The target is the bacillithiol system redox-active protein YtxJ from Planctomycetota, possibly a single domain of it.

Target sequence: MKHLQSLSDLDRALADPKGTVVLYKHSTQCGICDGAIDQIEQFLKDHPASAEFYYLDLLAHRDVSNEIAQRLGVKHESPQAIVLEGGKVAAVLNHRAIRVPALEKALHV

Starting nanobody: EVQLVESGGGVVQPGGSLRLSCVASRITYSLGIMAWYRQTPGNQRDWLATIFSKGLTSYADSVKGRFTVSRDNAKNTVYLQMNSLRPEDTALYYCRDANRDYWGQGTLVTVSS

Predicted complex (target, then binder):
């Protein structure tokens, strides 16, 4: 899983023409965010080459989070997983919807 | 209230290895997403590695293949195994709990002949 730490990192993630990208916004919100990252970890264990996952630490990088919402036209939520196919939003999973079956469906696996 | 304590730093020759440890001070504290950073004098902290709650890992390009992060949740401990050390790896090494933005005090690693 890669990290989004700058607007340059976001530009590289959005410019990937080759595959499916998932932007995952993580906050220090307790139970829901812990549940969401656990589901992503399990998903990646089950499907290690399914997509390029980008992790965003919201506390450290609010500027990147704001730019994601503005450029993609997706209302900010936390936790949030945004699935991109060919640079376009294909699915958005918010809060407790971030689960292995939903990721499998969104990523066609 | 919770303290992160790094240990295992020291002086090592180039090509050598060190294992750093980071321990949370309270046994009821569950480690979340944990990361390692390093800092040289006059510079910002550089991110090195992250380990997620179930063991998924991510590495900076500068250390990939040489450094390995691991966790022992039963001991509330995260490790950084550093192999093939180089003089440019000389720095103060910090662990961080990314969920709460807690930092340790740092442990010094010096790589010199």
């Amino acid at each position: 899983m890669k990290h989004l730490q700058s607007l340059s990192d976001l530009d590289r993630a959005l410019a990937d023409p080759k595959g499916t990208v998932v932007l995952y916004k993580h906050s220090t919100q307790c139970g829901i965010c812990d549940g969401a990252i656990d589901q992503i970890e399990q998903f990646l264990k089950d499907h290690p080459a399914s997509a390029e996952f980008y992790y965003l630490d919201l506390l450290a990088h609010r500027d990147v989070s704001n730019e994601i919402a503005q450029r993609l036209g997706v209302k900010h939520e936390s936790p949030q997983a945004i699935v991109l196919e060919g640079g376009k939003v294909a699915a958005v999973l918010n809060h407790r919807a971030i689960r292995v079956p939903a990721l499998e469906k969104a990523l066609h696996v | 209230e919770v303290q992160l304590v790094e240990s295992g730093g020291g002086v090592v020759q180039p090509g050598g290895s060190l294992r750093l440890s980071c321990v949370a001070s309270r046994i009821t504290y569950s480690l979340g997403i944990m990361a390692w950073y390093r800092q040289t004098p006059g510079n910002q902290r550089d991110w090195l590695a992250t380990i997620f709650s179930k063991g998924l890992t991510s590495y900076a390009d500068s250390v990939k293949g040489r450094f390995t992060v691991s966790r022992d949740n039963a001991k509330n401990t995260v490790y950084l195994q550093m192999n093939s050390l180089r003089p440019e790896d000389t720095a103060l090494y910090y662990c961080r709990d990314a969920n709460r933005d807690y930092w340790g005090q740092g442990t010094l690693v010096t790589v010199s002949s």

This nanobody has no well-defined position on the target at the outset. Residues are numbered sequentially along each chain, without an antibody numbering scheme. All structures and binding effects here are computed predictions, not laboratory measurements. Every mutation is in the binder, and each mutant is built on and compared with the current lead, the best design so far.

Problem: What happens when Ala98 in CDR3 is mutated to Tyr?

Solution: The mutant is predicted to bind worse. Neither version settles in a reliable position, so contacts cannot explain why the large ring does less well than a methyl group. Ala98 stays.

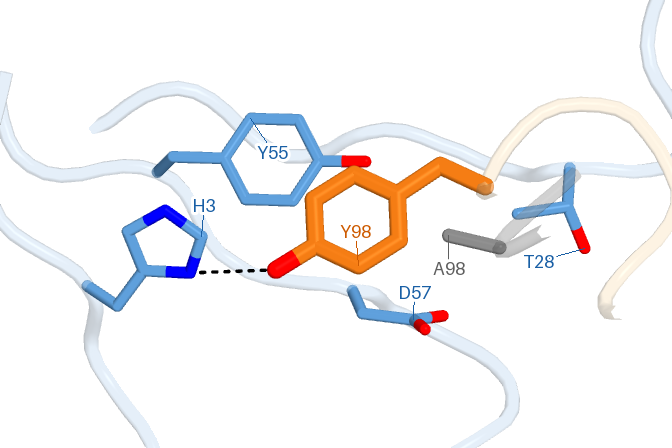
Ala98 to Tyr with target His3, Thr28, Tyr55 and Asp57; close-ups show the old side chain in gray, the new in orange and target residues in blue. Dashes in these pictures mark polar contacts in a single prediction; the description keeps to bonds found in a majority of the models.

Problem: How does Asn99 to Ser, also in CDR3, fare?

Solution: The prediction is essentially unchanged. Exchanging one small polar side chain for another leaves the binder's placement unresolved, and the starting design remains the lead.

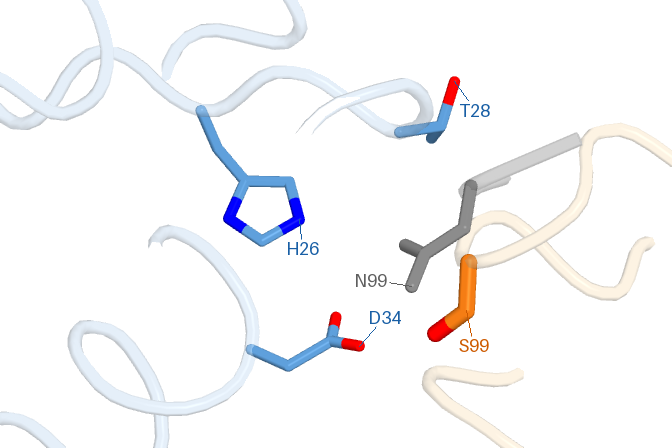
Asn99 to Ser, with target His26, Thr28 and Asp34.

Problem: What is the effect of Ser53 to Arg in CDR2?

Solution: This is a predicted gain, and the mutant becomes the current lead. The binder now has a defined pose. Arg53 forms salt bridges with the target's helical Asp34 and Asp38, and also lies against Asp34 and hydrogen-bonds to its backbone. A long, positive side chain probably anchors the loop on this acidic patch in a way serine cannot.

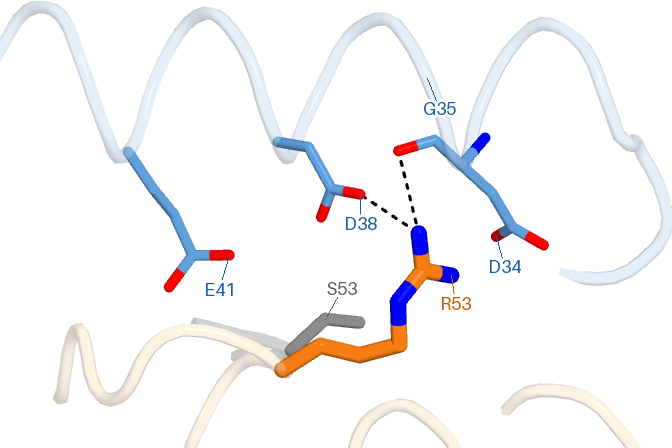
Ser53 to Arg, with target Asp34, Gly35, Asp38 and Glu41.

Problem: What does Lys54 to Arg do at the neighboring position?

Solution: The two designs come out level in the prediction. Both residues rest against target Asp38 and Glu41 and hydrogen-bond to Glu41 through the binder's backbone. Arginine adds a hydrogen bond to target Gln42 without evident benefit, so either positive side chain seems to serve. Lys54 is kept.

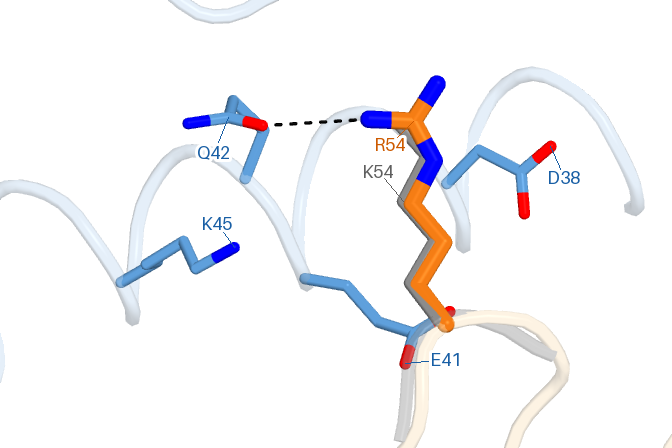
Lys54 to Arg, with target Asp38, Glu41, Gln42 and Lys45.

Problem: How does Leu56 to Arg in CDR2 compare with the lead?

Solution: It is predicted to bind far worse. Leu56 nestles against target Met1, Glu41 and Leu44, while its backbone hydrogen-bonds to Glu41. With arginine, the defined pose disappears. Despite the glutamate nearby, the methionine and leucine probably make this a site for a hydrophobic side chain. Leu56 stays.

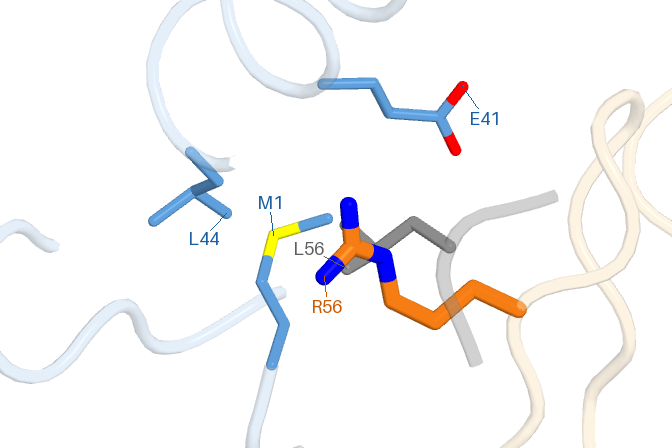
Leu56 to Arg, with target Met1, Glu41 and Leu44.

Problem: And what of Leu56 to Gly?

Solution: The predicted loss is large, and the pose is again unresolved. Glycine could still offer a backbone hydrogen bond to target Glu41, but has nothing to lay against Met1 and Leu44. Together, the two substitutions suggest that leucine's nonpolar bulk matters, and it is retained.

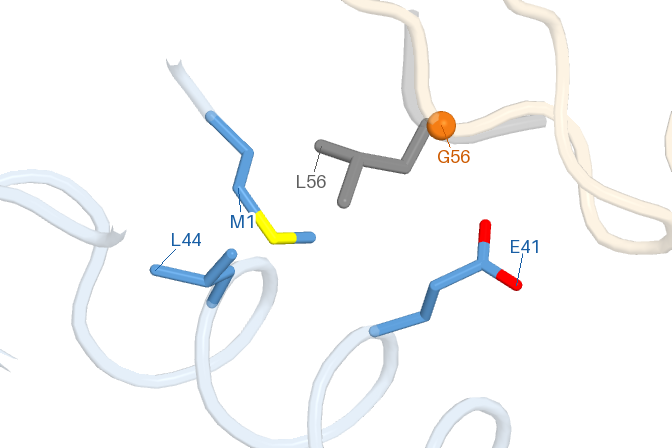
Leu56 to Gly, with target Met1, Glu41 and Leu44.

Problem: What follows from Ser58 to Asn in CDR2?

Solution: The mutant is a poorer predicted binder and is dropped. Ser58 hydrogen-bonds to the backbone of target Met1, whereas the asparagine version cannot be placed reliably. The longer amide may not match the geometry of the short hydroxyl.

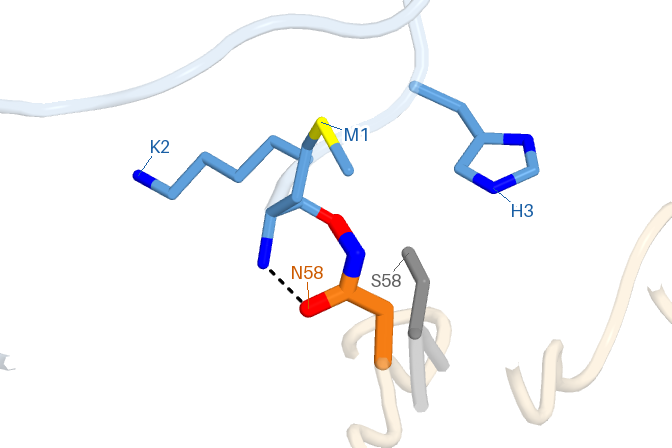
Ser58 to Asn, with target Met1, Lys2 and His3.

Problem: How does Phe52 to Leu in CDR2 turn out?

Solution: It comes out ahead in the prediction and becomes the current lead. Leucine keeps the ring's contacts with target Met1, Ile37 and Glu41, giving up only Tyr55. Around it, binder Ile33 moves from target His26 to Ile37, and binder Lys54 gains a hydrogen bond to Gln42 and contact with Lys45. Binder Arg53 loses its packing on target Asp34 and its hydrogen bond to that residue's backbone. The smaller hydrophobic side chain may let the loops seat better overall.

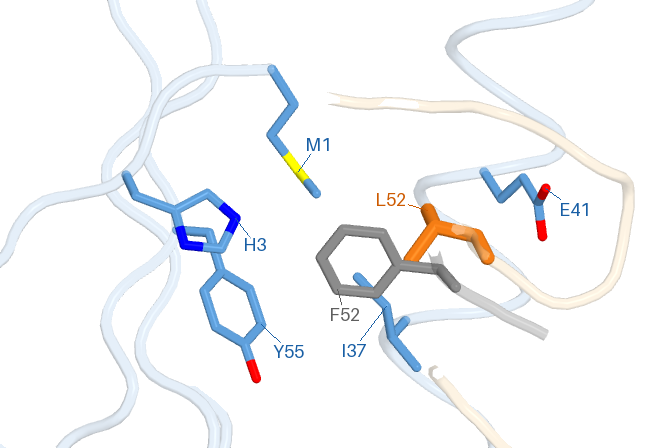
Phe52 to Leu, with target Met1, His3, Ile37, Glu41 and Tyr55.

Problem: What is the result of Lys54 to Asp?

Solution: The mutant is far inferior by the score. Lys54 lies against target Glu41 and Lys45, with a backbone hydrogen bond to Glu41 and another bond to Gln42. With aspartate, no dependable pose remains. A short, negative side chain is probably repelled by target Asp38 and Glu41, which fits the tolerance for arginine here. Lys54 stays.

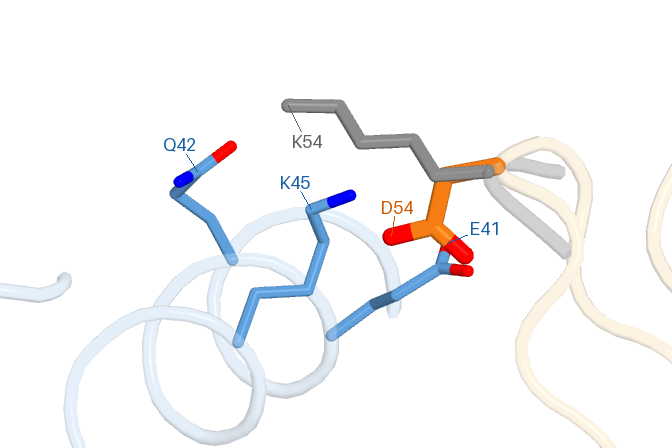
Lys54 to Asp, overlaid on the lead's pose, with target Glu41, Gln42 and Lys45.

Problem: How does the binder respond to Gly55 to Val in CDR2?

Solution: It falls far behind in the prediction. Gly55 makes a backbone hydrogen bond to target Glu41, while the valine mutant has no settled position. Glycine permits tight turns that a branched residue resists, so valine may distort the loop around Glu41. Gly55 is kept.

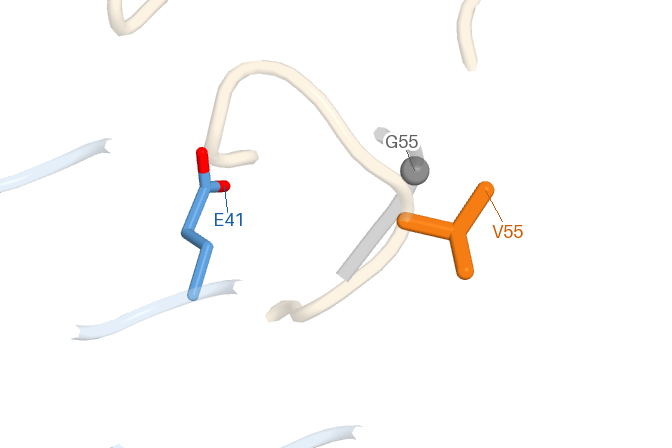
Gly55 to Val, with target Glu41.

Problem: What comes of Ile33 to Val in CDR1?

Solution: The mutant is predicted to bind better and takes over as the current lead. Both side chains press against target Ile37, so the hydrophobic pairing survives with one carbon fewer. The contacts do not explain the gain.

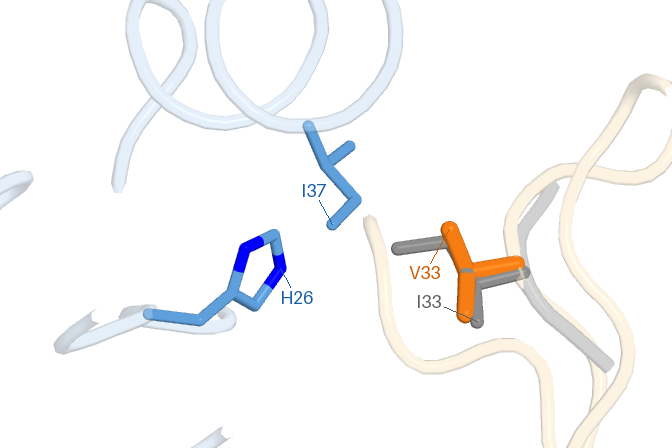
Ile33 to Val, with target His26 and Ile37.

Problem: What happens when Ala98 to Glu and Arg100 to Thr are made together in CDR3?

Solution: The double mutant is superior by the score, and both mutations enter the current lead. Ala98 only grazes target His26, Thr28 and Tyr55. Glu98 makes a backbone hydrogen bond to His26, though its charge sits close to the like-charged target Asp57.

Arg100 gives up a salt bridge with target Asp34, and Thr100 merely brushes Thr28. Meanwhile, binder Arg53 picks up a salt bridge with Asp34 and packing on Asp38, and binder Leu56 gains contact with Met1. Removing a competing arginine may free Asp34 for Arg53, but neither mutation is tested alone, so neither can take the credit.

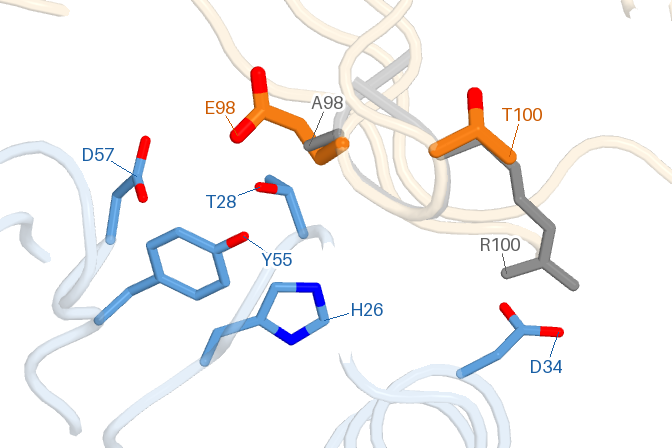
Ala98 to Glu and Arg100 to Thr, with target His26, Thr28, Asp34, Tyr55 and Asp57.

Problem: How does Arg53 to Phe perform?

Solution: It is a much poorer predicted binder. Arg53 bridges target Asp34 and Asp38, and its backbone bonds to Glu41. With phenylalanine, the pose becomes uncertain, probably because an uncharged ring cannot pair with the two carboxylates. Arg53 stays.

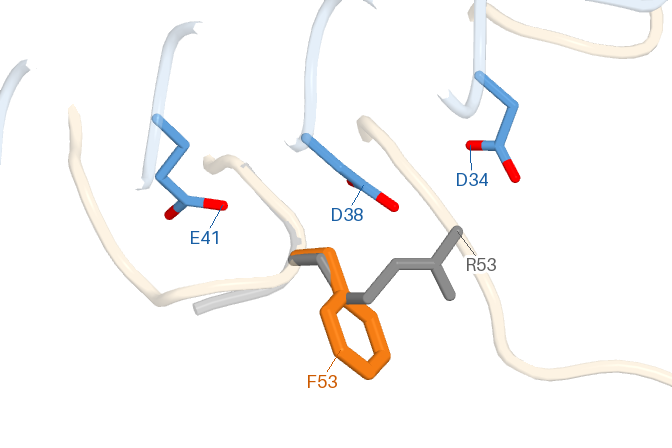
Arg53 to Phe, overlaid on the lead's pose, with target Asp34, Asp38 and Glu41.

Problem: What does Gly32 to Arg in CDR1 do?

Solution: It brings a large predicted loss and is discarded. Gly32 hardly reaches target Asp34, whereas Arg32 lies against Asp38 and forms a salt bridge with it. However, binder Arg53 loses its bridge to Asp34 and its packing on Asp38, and binder Thr50 leaves target His3. The new arginine appears to compete with the existing one, so an extra salt bridge need not help.

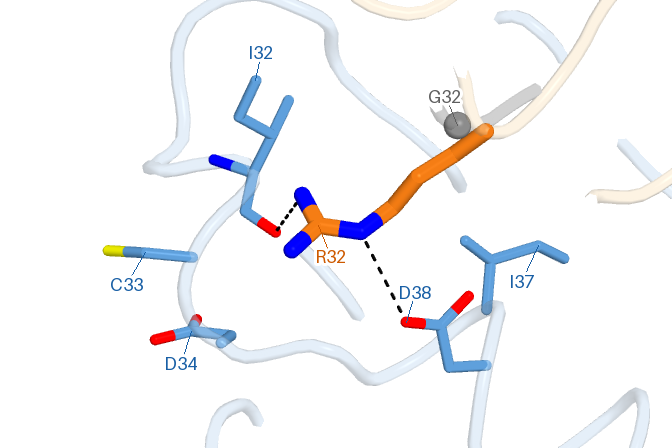
Binder Gly32 to Arg, with target Ile32, Cys33, Asp34, Ile37 and Asp38.

Problem: What is the outcome of Asn99 to Leu?

Solution: The mutant is predicted to bind much worse, so Asn99 is retained. Asparagine hydrogen-bonds to target His26 and Asp34, while leucine keeps only the packing against Asp34. The binder's framework also shifts: Arg45 gains a backbone bond to target Gln5, and Trp47 trades Gln5 for contact with Lys2 and a bond to His3. Binder Thr50 and Arg53 lose their packing on His3 and Asp38, respectively. This position probably needs a polar group; serine made no difference earlier, though in a design without a defined pose.

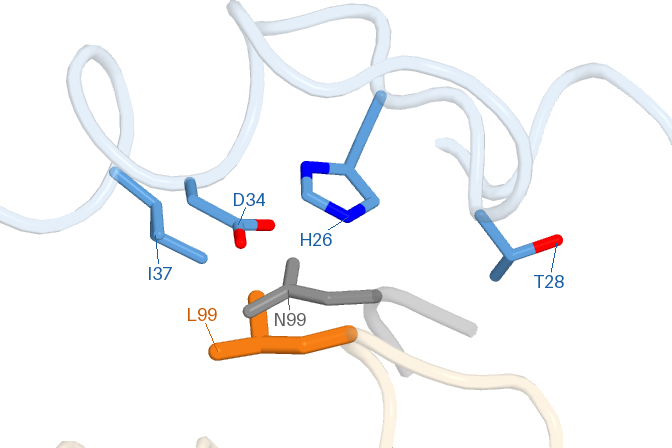
Asn99 to Leu, with target His26, Thr28, Asp34 and Ile37.

Problem: How does Ser58 to Tyr compare?

Solution: It comes out behind in the prediction. Tyrosine replaces serine's bond to the target Met1 backbone with packing across Met1, Lys2 and His3 and a hydrogen bond to His3. Binder Lys54 and Glu98 gain bonds to target Lys45 and Tyr55, but binder Trp47, Thr50 and Leu52 lose contact with Gln5, His3 and Met1, respectively. As with asparagine, a larger residue seems to fit poorly beside the target's N-terminus. Ser58 stays.

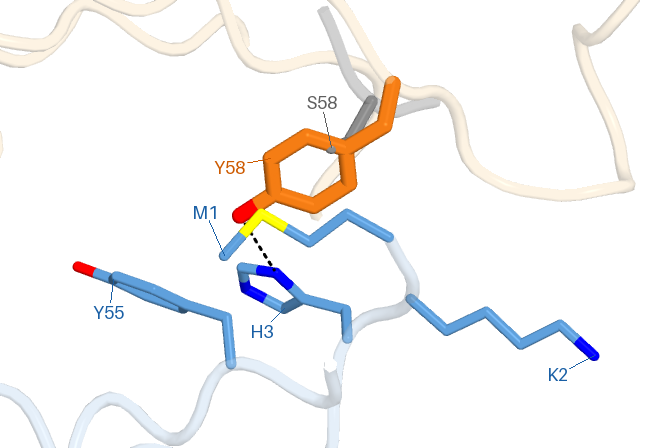
Ser58 to Tyr, with target Met1, Lys2, His3 and Tyr55.

Problem: What results from Arg53 to Asn?

Solution: The predicted loss is large, and the lead is unchanged. Asparagine keeps the backbone bond to target Glu41 and hydrogen-bonds to Asp38, but both salt bridges vanish. Binder Glu98 gains a bond to target Tyr55, while Thr50 and Leu56 lose contact with His3 and Met1, and Asn99 loses its bond to Asp34. Taken with serine and phenylalanine, this suggests that neither polarity nor size replaces arginine's combination of charge and reach.

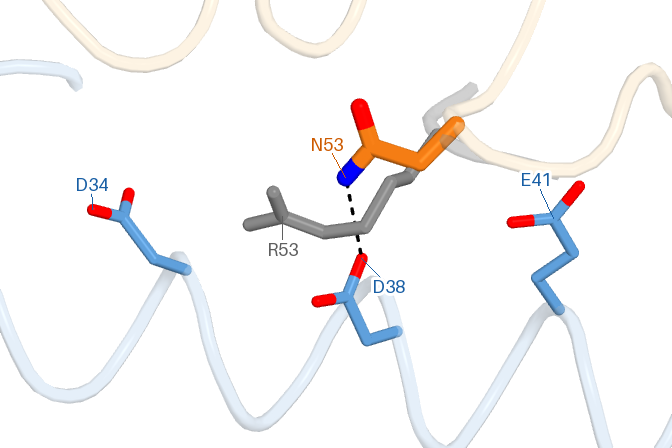
Arg53 to Asn, with target Asp34, Asp38 and Glu41.

The best design overall carries Ile33 to Val, Phe52 to Leu, Ser53 to Arg, Ala98 to Glu and Arg100 to Thr. It is predicted to bind far better than the start, with a confidently modelled interface.

Final sequence: EVQLVESGGGVVQPGGSLRLSCVASRITYSLGVMAWYRQTPGNQRDWLATILRKGLTSYADSVKGRFTVSRDNAKNTVYLQMNSLRPEDTALYYCRDENTDYWGQGTLVTVSS

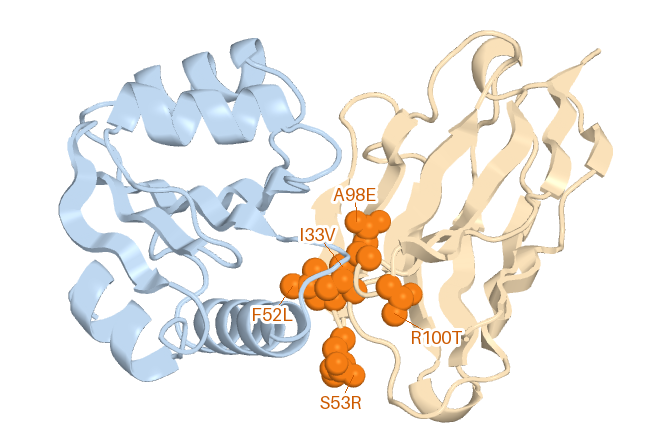
The final complex, with the target in pale blue, the binder in pale orange and side chains that differ from the start as orange spheres.

The predictions favor a binder whose CDR2 carries the interface. It presents Arg53 to target Asp34 and Asp38, keeps lysine or arginine at 54, and hydrogen-bonds to target Glu41 through the backbone of residues 53 to 56, including Gly55. Moderately sized hydrophobic residues, Val33, Leu52 and Leu56, cover target Ile37, Met1 and Leu44. A small Ser58 bonds to the target Met1 backbone, while binder Trp47 and Thr50 rest on His3.

In CDR3, the predictions favor a polar Asn99 between target His26 and Asp34, along with Glu98 and Thr100 as a pair. Binder Arg96 pairs with target Asp57 and Asp101 touches Thr28, though neither is tested by mutation.

The changes to avoid, as modelled, are an uncharged residue at binder position 53, an acid at 54, branching at 55, arginine or glycine at 56, larger residues at 58, leucine at 99, and an arginine at 32 that may compete for the same aspartates.